# Reading a nanobody interface, one mutation at a time

The target is a DUF1330 domain-containing protein from bacteria, and the binder is a nanobody of 112 residues. Both chains are numbered sequentially from their first residue.

Target sequence: MTALIVIELTVKNGDKLKEYSAQTPAILKKFNGELLIKGKTSQLHDSANLSPAYDTMVVFQFPSKEDASAWYNSPEYQELLGLRDEAMSSTFKLLA

Starting nanobody: EVQLVESGGGLVQAGGSLRLSCVASGITFGFAQAAWYRQPPGNERDWVATINRLGIEYADSVKGRFTVSRDNAKNTLYLQMNSLEPEDTATYYCWDSWYEIWGQGTLVTVSS

Predicted complex (target, then binder):
């Protein structure tokens, strides 16, 4: 069954984000991941300010939950986590 | 080095045609969406067309006259411009949404 990785983020360092983002498409392709959507978000409702003030959403689509998990846990992607965390504040959620 | 380079602009008579190219280097062009924009002299940059996984959309002012295509093997996006009008005179830019980068532009001048 198709699985999604839903990412919400705010940029911390634009140059680091460019460096990170340049590497991610090639890794995603190895696990059959595709970009479903990337966009700026506007808050419509947030009861009692419970969520972080992220302003960007990215969604990747995978053929299966196993492919999505294999991508995230891959050595190639995991090597990028330091750079990712310098580049942006984010949450990653698997929707399967 | 990551860049987009447009080419194919020039001077053309009204009613004529041009094909613009946008060659990408240092990136996987077309991972997300790519677009063509144009900036008429003394005006703001206007959206022309977008290509993504769902298809291609065009601004009303160019629909039926302009066609976007992509050659992934050459990492190149094309804009075929037919039935050109003086109002199409502008610097044309390509843009990639994933990398958030612009080309330097190529000038198209359409004369009467």
């Amino acid at each position: 069954m198709t699985a999604l990785i839903v990412i919400e983020l705010t940029v911390k360092n634009g140059d680091k984000l460019k460096e990170y983002s340049a590497q991610t498409p090639a890794i995603l392709k190895k696990f059959n991941g595709e970009l479903l959507i990337k966009g700026k978000t506007s808050q419509l409702h947030d009861s009692a300010n419970l969520s972080p003030a992220y302003d960007t959403m990215v969604v990747f689509q995978f053929p299966s939950k196993e492919d999505a998990s294999a991508w995230y846990n891959s050595p190639e992607y995991q090597e990028l986590l330091g750079l990712r965390d310098e580049a942006m504040s984010s949450t990653f959620k698997l929707l399967a | 080095e990551v860049q987009l380079v447009e080419s194919g602009g020039g001077l053309v008579q009204a009613g004529g045609s041009l094909r613009l190219s946008c060659v990408a280097s240092g990136i996987t062009f077309g991972f997300a969406q790519a677009a063509w924009y144009r900036q008429p002299p003394g005006n703001e940059r206007d959206w022309v067309a977008t290509i993504n996984r769902l298809g291609i959309e065009y601004a009303d002012s160019v629909k039926g006259r302009f066609t976007v295509s992509r050659d992934n093997a050459k990492n190149t996006l094309y804009l075929q411009m037919n039935s050109l009008e003086p109002e199409d005179t502008a610097t044309y830019y390509c843009w990639d949404s994933w990398y958030e980068i612009w080309g330097q532009g190529t000038l198209v001048t359409v004369s009467s």

The target surface of interest joins a helical stretch, Ser21 to Lys29, to a neighboring strand, Glu34 to Lys38, with Val58 and Phe60 on another strand nearby. It mixes greasy side chains with a few charged ones. The structures are computed, and so is every verdict on binding, which rests on how a structure prediction model scores the interface; nothing here is measured.

For the starting nanobody, the model does not settle on a reliable placement against the target. Each candidate below is compared with the running best, which at first is this starting design.

## 1. Tyrosine 99 to arginine

Tyrosine 99 to arginine on the target: a probable impairment. The residue sits in CDR3, the third binding loop. The mutation replaces an aromatic side chain with a long, positively charged one, but neither version is placed reliably, so no contact explains the result. The starting design remains the running best.

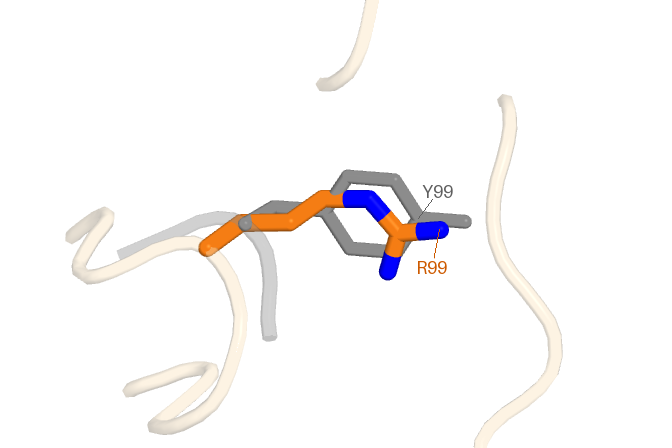
Tyrosine 99 to arginine, with the old side chain gray and the new one orange, the old binder laid onto the new pose; no target residue (blue) is close enough to be drawn. Each close-up shows one of several predicted models, with close polar atoms joined by dashes; the description keeps to bonds found in a majority of the models.

## 2. Tryptophan 98 to leucine, with tyrosine 99 to arginine

Provided both mutations are present, the binder's hold on the target is predicted to loosen. This CDR3 pair removes two neighboring aromatic rings and adds a positive charge. Without a dependable placement before or after, the loss can't be assigned to either mutation. The running best is unchanged.

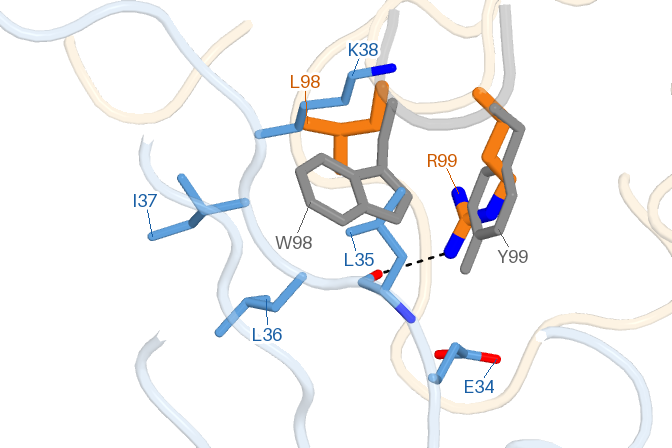
Tryptophan 98 to leucine and tyrosine 99 to arginine, the old binder laid onto the new pose, with the target's Glu34, Leu35, Leu36, Ile37 and Lys38.

## 3. Phenylalanine 31 to leucine

For this variant, the predicted strength of binding shrinks. Position 31 is in CDR1, the first binding loop. Leucine stays greasy but lacks the aromatic ring. The model gives no trustworthy contacts for either residue, so the cause stays open, and phenylalanine is kept.

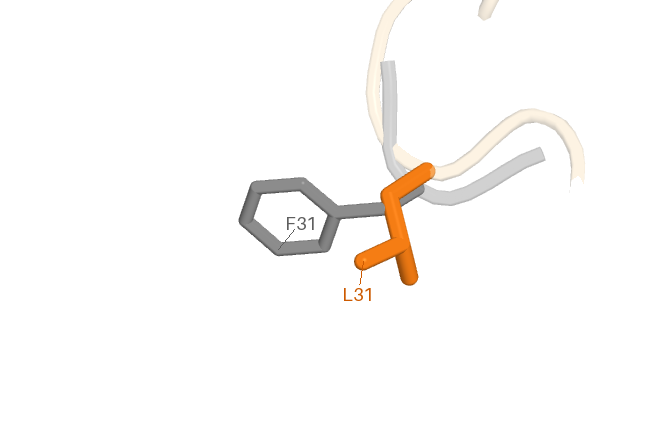
Phenylalanine 31 to leucine, the old binder laid onto the new pose; no target residue is close enough to be drawn.

## 4. Phenylalanine 31 to glutamine

Swapping in glutamine 31 is expected to leave the binder a weaker binder of the target. Here the greasy ring gives way to a polar, uncharged chain. Again no reliable contacts exist on either side of the comparison, and the running best stands.

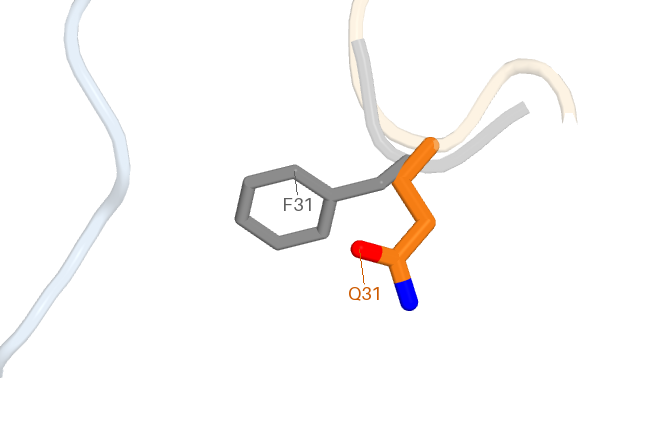
Phenylalanine 31 to glutamine, the old binder laid onto the new pose; no target residue is close enough to be drawn.

## 5. Phenylalanine 31 to tyrosine

Phenylalanine 31 to tyrosine on the target: a probable impairment. This is the gentlest change at the position, keeping the ring and adding a hydroxyl. An aromatic ring alone is therefore not enough to preserve the prediction, though the uncertain placement hides the reason. The starting design is carried forward.

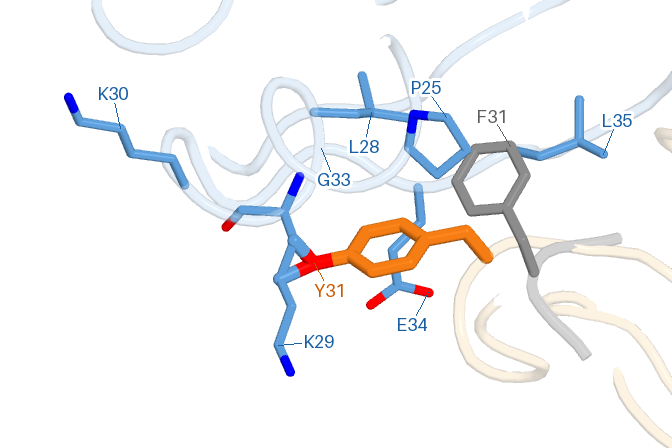
Phenylalanine 31 to tyrosine, with the target's Pro25, Leu28, Lys29, Lys30, Gly33, Glu34 and Leu35.

## 6. Serine 97 to alanine

Provided alanine 97 is present, the binder's hold on the target is predicted to tighten, by a large margin. Serine 97, in CDR3, had no reliable contacts. Alanine 97 makes a hydrogen bond through its backbone to the target's Lys38. The mutation removes only a small hydroxyl, and a backbone bond does not by itself require alanine, so the contacts don't fully explain so large a gain. This is the new running best.

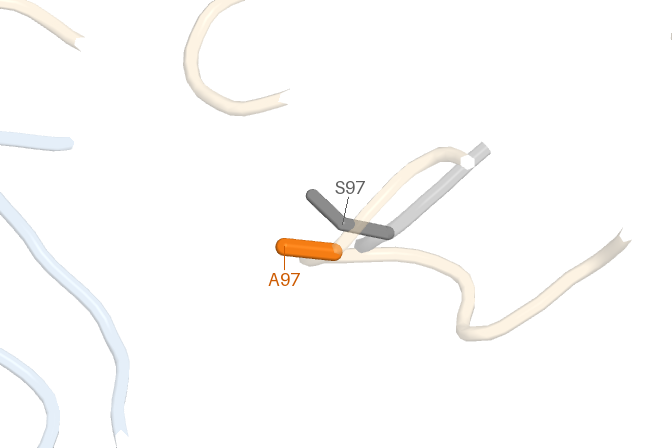
Serine 97 to alanine; no target residue is close enough to be drawn.

## 7. Leucine 54 to arginine

For the arginine 54 variant, the predicted strength of binding shrinks. Leucine 54, in CDR2, the second binding loop, lightly touches the target's Leu36 and Ile37. Arginine keeps only a slight contact with Ile37, although the binder's glutamine 33 now rests against that residue too. A likely reason is that a charged side chain suits this greasy patch poorly. Leucine is retained.

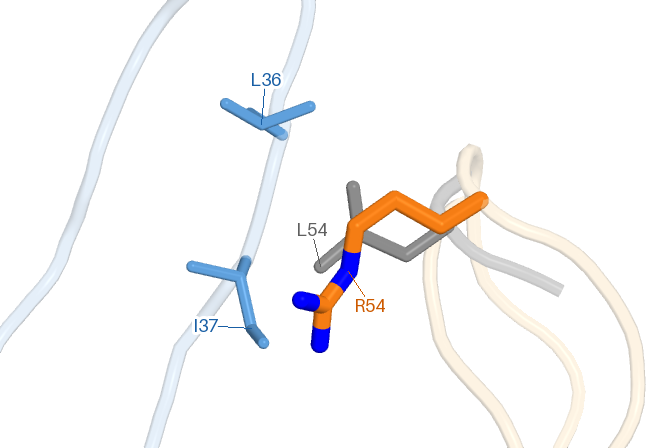
Leucine 54 to arginine, with the target's Leu36 and Ile37.

## 8. Alanine 32 to glycine, with glutamate 100 to threonine

Swapping in both mutations is predicted to leave the binder a much weaker binder of the target. In the running best, alanine 32 in CDR1 sits against the target's Leu35, and glutamate 100 in CDR3 forms a salt bridge with Lys38. Glycine and threonine leave only faint contacts there. The binder also shifts: phenylalanine 29 leaves Pro25 and Leu28, and tryptophan 98 loses its backbone hydrogen bond to Lys38, while leucine 54 gains contact with Leu36 and Ile37. Losing the charge pairing may contribute, but the two mutations can't be separated. Neither is kept.

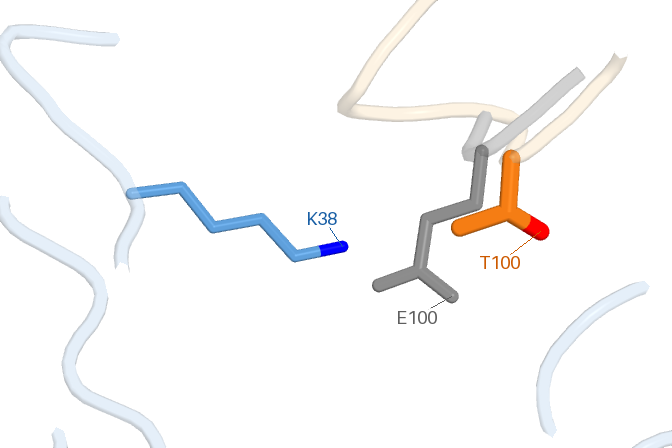
Glutamate 100 to threonine, from the variant that also carries alanine 32 to glycine, with the target's Lys38.

## 9. Arginine 53 to asparagine

Arginine 53 to asparagine on the target: a probable improvement. Arginine 53, in CDR2, lies against the target's Glu34 and Leu36 and forms a salt bridge with Glu34. Asparagine gives that up, but its side chain hydrogen-bonds to the backbone of Leu35, and it stays against Leu36. Next door, leucine 54 now presses on Leu36 and Ile37. Perhaps the smaller residue lets its greasy neighbor settle closer. Asparagine 53 joins the running best.

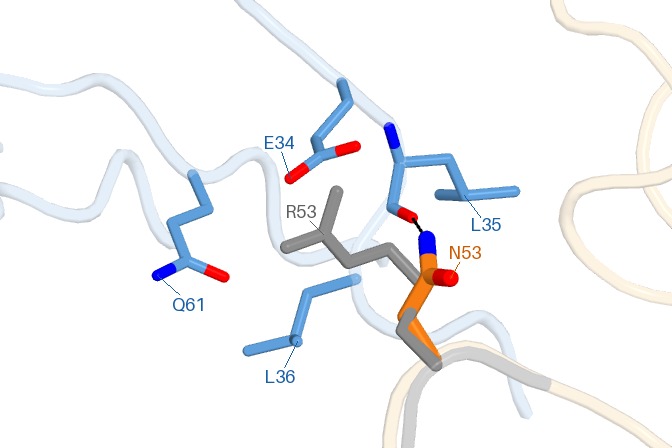
Arginine 53 to asparagine, with the target's Glu34, Leu35, Leu36 and Gln61.

## 10. Asparagine 52 to serine

Provided serine 52 is present, the binder's hold on the target is predicted to loosen severely. Asparagine 52, in CDR2, only grazes the target's Leu36 and Ile37; serine has no lasting contact. The binder shifts as well: threonine 28 leaves Pro25, phenylalanine 29 leaves Pro25 and Leu28, and phenylalanine 31 moves onto Pro25, Leu28 and Lys29. The slight contact lost at 52 seems too small to account for the drop alone. Asparagine stays.

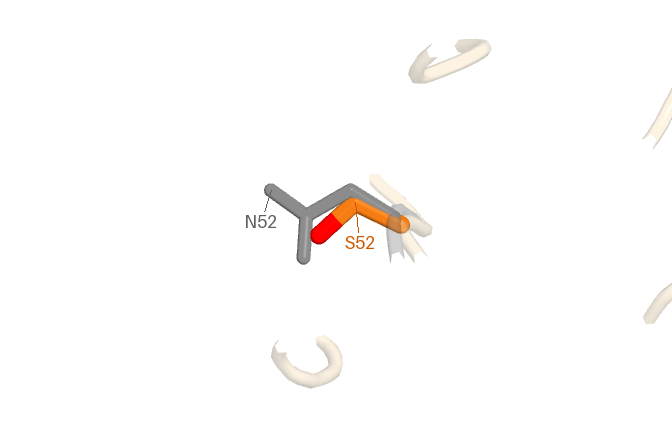
Asparagine 52 to serine, the old binder laid onto the new pose; no target residue is close enough to be drawn.

## 11. Phenylalanine 29 to serine

For the serine 29 variant, the predicted strength of binding shrinks greatly. Phenylalanine 29, in CDR1, covers the target's Pro25, Leu28 and Leu35. With serine, the model no longer finds a dependable placement. Serine is small and polar, so the probable cause is the loss of a large greasy surface. Phenylalanine is kept.

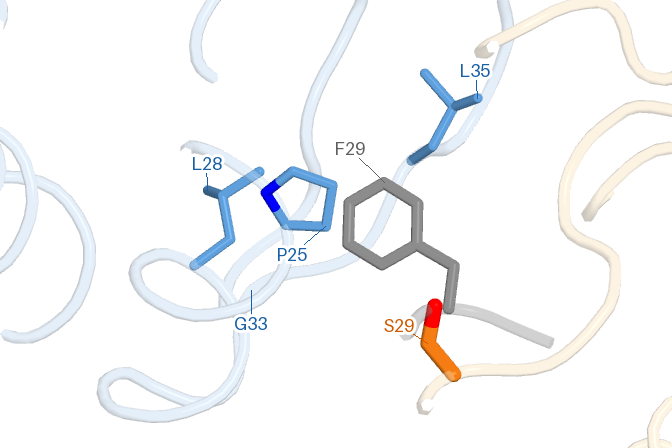
Phenylalanine 29 to serine, the variant laid onto the earlier design's pose, with the target's Pro25, Leu28, Gly33 and Leu35.

## 12. Leucine 54 to glycine

Swapping in glycine 54 is predicted to leave the binder a far weaker binder of the target. Leucine 54 now lies firmly against the target's Leu36 and Ile37. Glycine has no side chain to replace it, which plausibly explains the loss, and the reliable placement disappears. The running best keeps leucine.

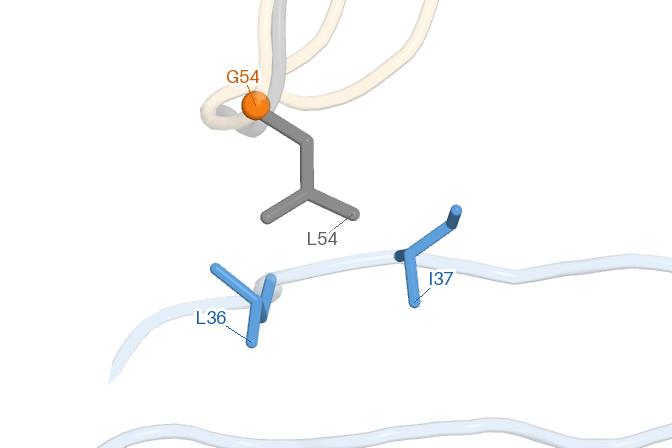
Leucine 54 to glycine, the variant laid onto the earlier design's pose, with the target's Leu36 and Ile37.

## 13. Threonine 28 to valine, with asparagine 53 to glycine

Threonine 28 to valine plus asparagine 53 to glycine on the target: a probable improvement. In CDR1, threonine 28 touches the target's Pro25 and Ala26; valine keeps only Pro25. In CDR2, glycine 53 loses asparagine's side-chain hydrogen bond to Leu35 but gains a backbone-to-backbone one with Leu36. Asparagine 52 also comes to rest on Ile37. The new backbone bond may help, yet the gain belongs to the pair, since neither mutation is tested alone. Both are carried forward.

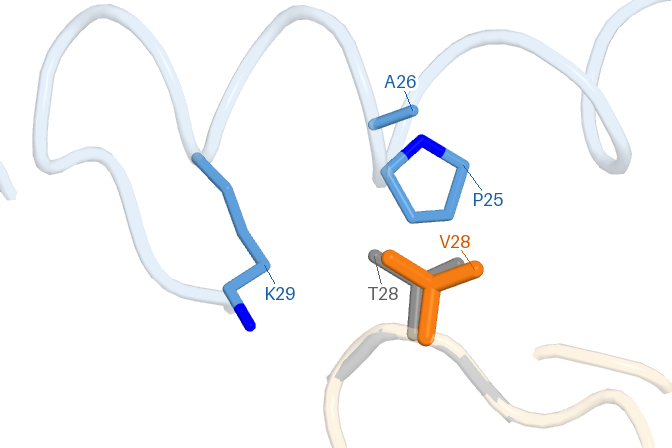
Threonine 28 to valine, from the variant that also carries asparagine 53 to glycine, with the target's Pro25, Ala26 and Lys29.

## 14. Phenylalanine 29 to tyrosine

Provided tyrosine 29 is present, the binder's hold on the target is predicted to stay about the same. Phenylalanine 29 touches the target's Pro25, Leu28 and Leu35; tyrosine touches Pro25 and Ala26 instead. The retained aromatic ring probably explains why so little changes. With no clear gain, phenylalanine remains in the running best.

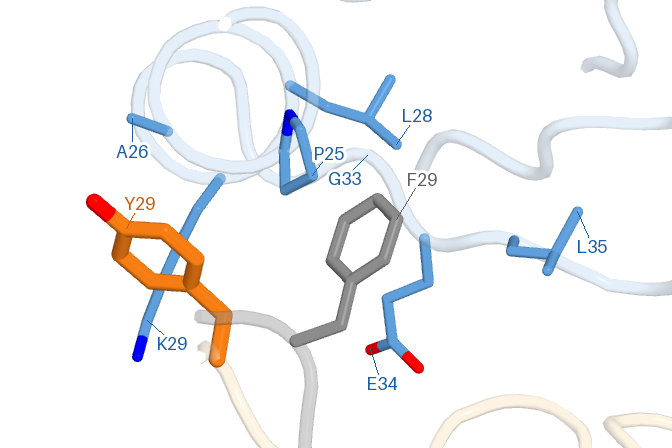
Phenylalanine 29 to tyrosine, with the target's Pro25, Ala26, Leu28, Lys29, Gly33, Glu34 and Leu35.

## 15. Alanine 32 to tryptophan

For the tryptophan 32 variant, the predicted strength of binding grows. Alanine 32 reaches only the target's Leu35. Tryptophan keeps that contact and adds Pro25, Leu28, Lys29 and Glu34. Its neighbors adjust: phenylalanine 29 trades Leu28 and Leu35 for Ala26, and valine 28 leaves Pro25. The broad aromatic surface probably more than repays those losses. Tryptophan 32 enters the running best.

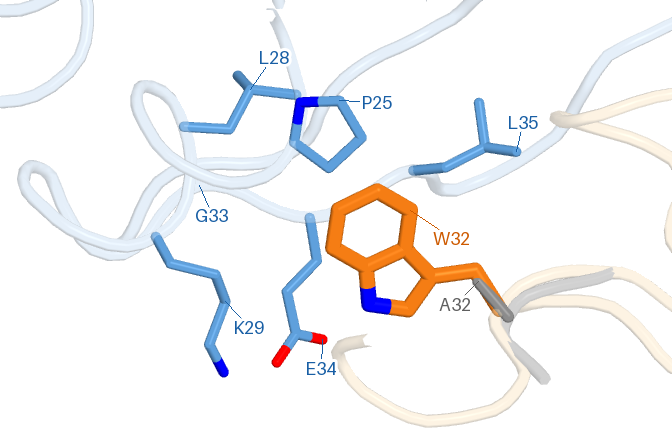
Alanine 32 to tryptophan, with the target's Pro25, Leu28, Lys29, Gly33, Glu34 and Leu35.

## 16. Glutamine 33 to phenylalanine

Swapping in phenylalanine 33 is predicted to leave the binder a much weaker binder of the target. Glutamine 33, in CDR1, lies against the target's Lys38 and hydrogen-bonds through its side chain to that residue's backbone. Phenylalanine touches Leu35, Ile37 and Lys38 but cannot make that side-chain bond, and phenylalanine 29 loses Ala26. The missing hydrogen bond is a likely contributor: more greasy contact does not make up for it. Glutamine stays.

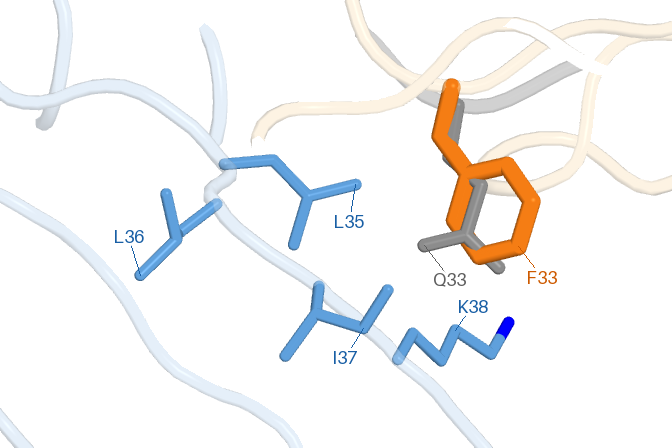
Glutamine 33 to phenylalanine, with the target's Leu35, Leu36, Ile37 and Lys38.

## The overall best

The overall best is the design reached with tryptophan 32. It also carries valine 28, glycine 53 and alanine 97, and it is predicted to bind far better than the starting nanobody, with a placement the model now trusts.

Final nanobody: EVQLVESGGGLVQAGGSLRLSCVASGIVFGFWQAAWYRQPPGNERDWVATINGLGIEYADSVKGRFTVSRDNAKNTLYLQMNSLEPEDTATYYCWDAWYEIWGQGTLVTVSS

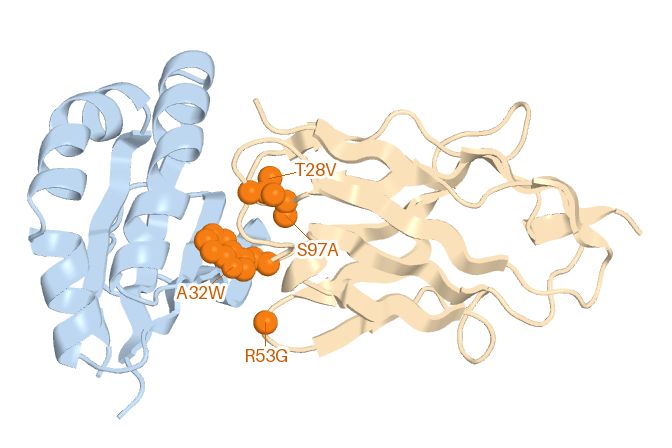
The whole final complex, target pale blue and binder pale orange, with the side chains that differ from the start as orange spheres.

## What this target wants from a binder

The predictions favor aromatic side chains over the helix. At binder position 29, phenylalanine and tyrosine score alike while serine fails; at 32, tryptophan spans the target's Pro25 to Leu35. Tryptophan 98 reaches Ser21, Pro25, Leu35 and Phe60 in the final model, though its only replacement was tested alongside another mutation.

Along the strand, position 54 wants a greasy leucine against Leu36 and Ile37, neither charged nor stripped to glycine. Position 53 favors a small residue over arginine, although glycine's benefit is tied to valine 28. Asparagine suits 52 better than serine, and glutamine suits 33 better than phenylalanine.

Around Lys38, alanine 97 offers a backbone hydrogen bond and glutamate 100 an opposite charge. Keeping that acid looks prudent, though its loss was tested only together with glycine 32. Phenylalanine 31 and tyrosine 99 are also best left alone, for reasons the models don't reveal.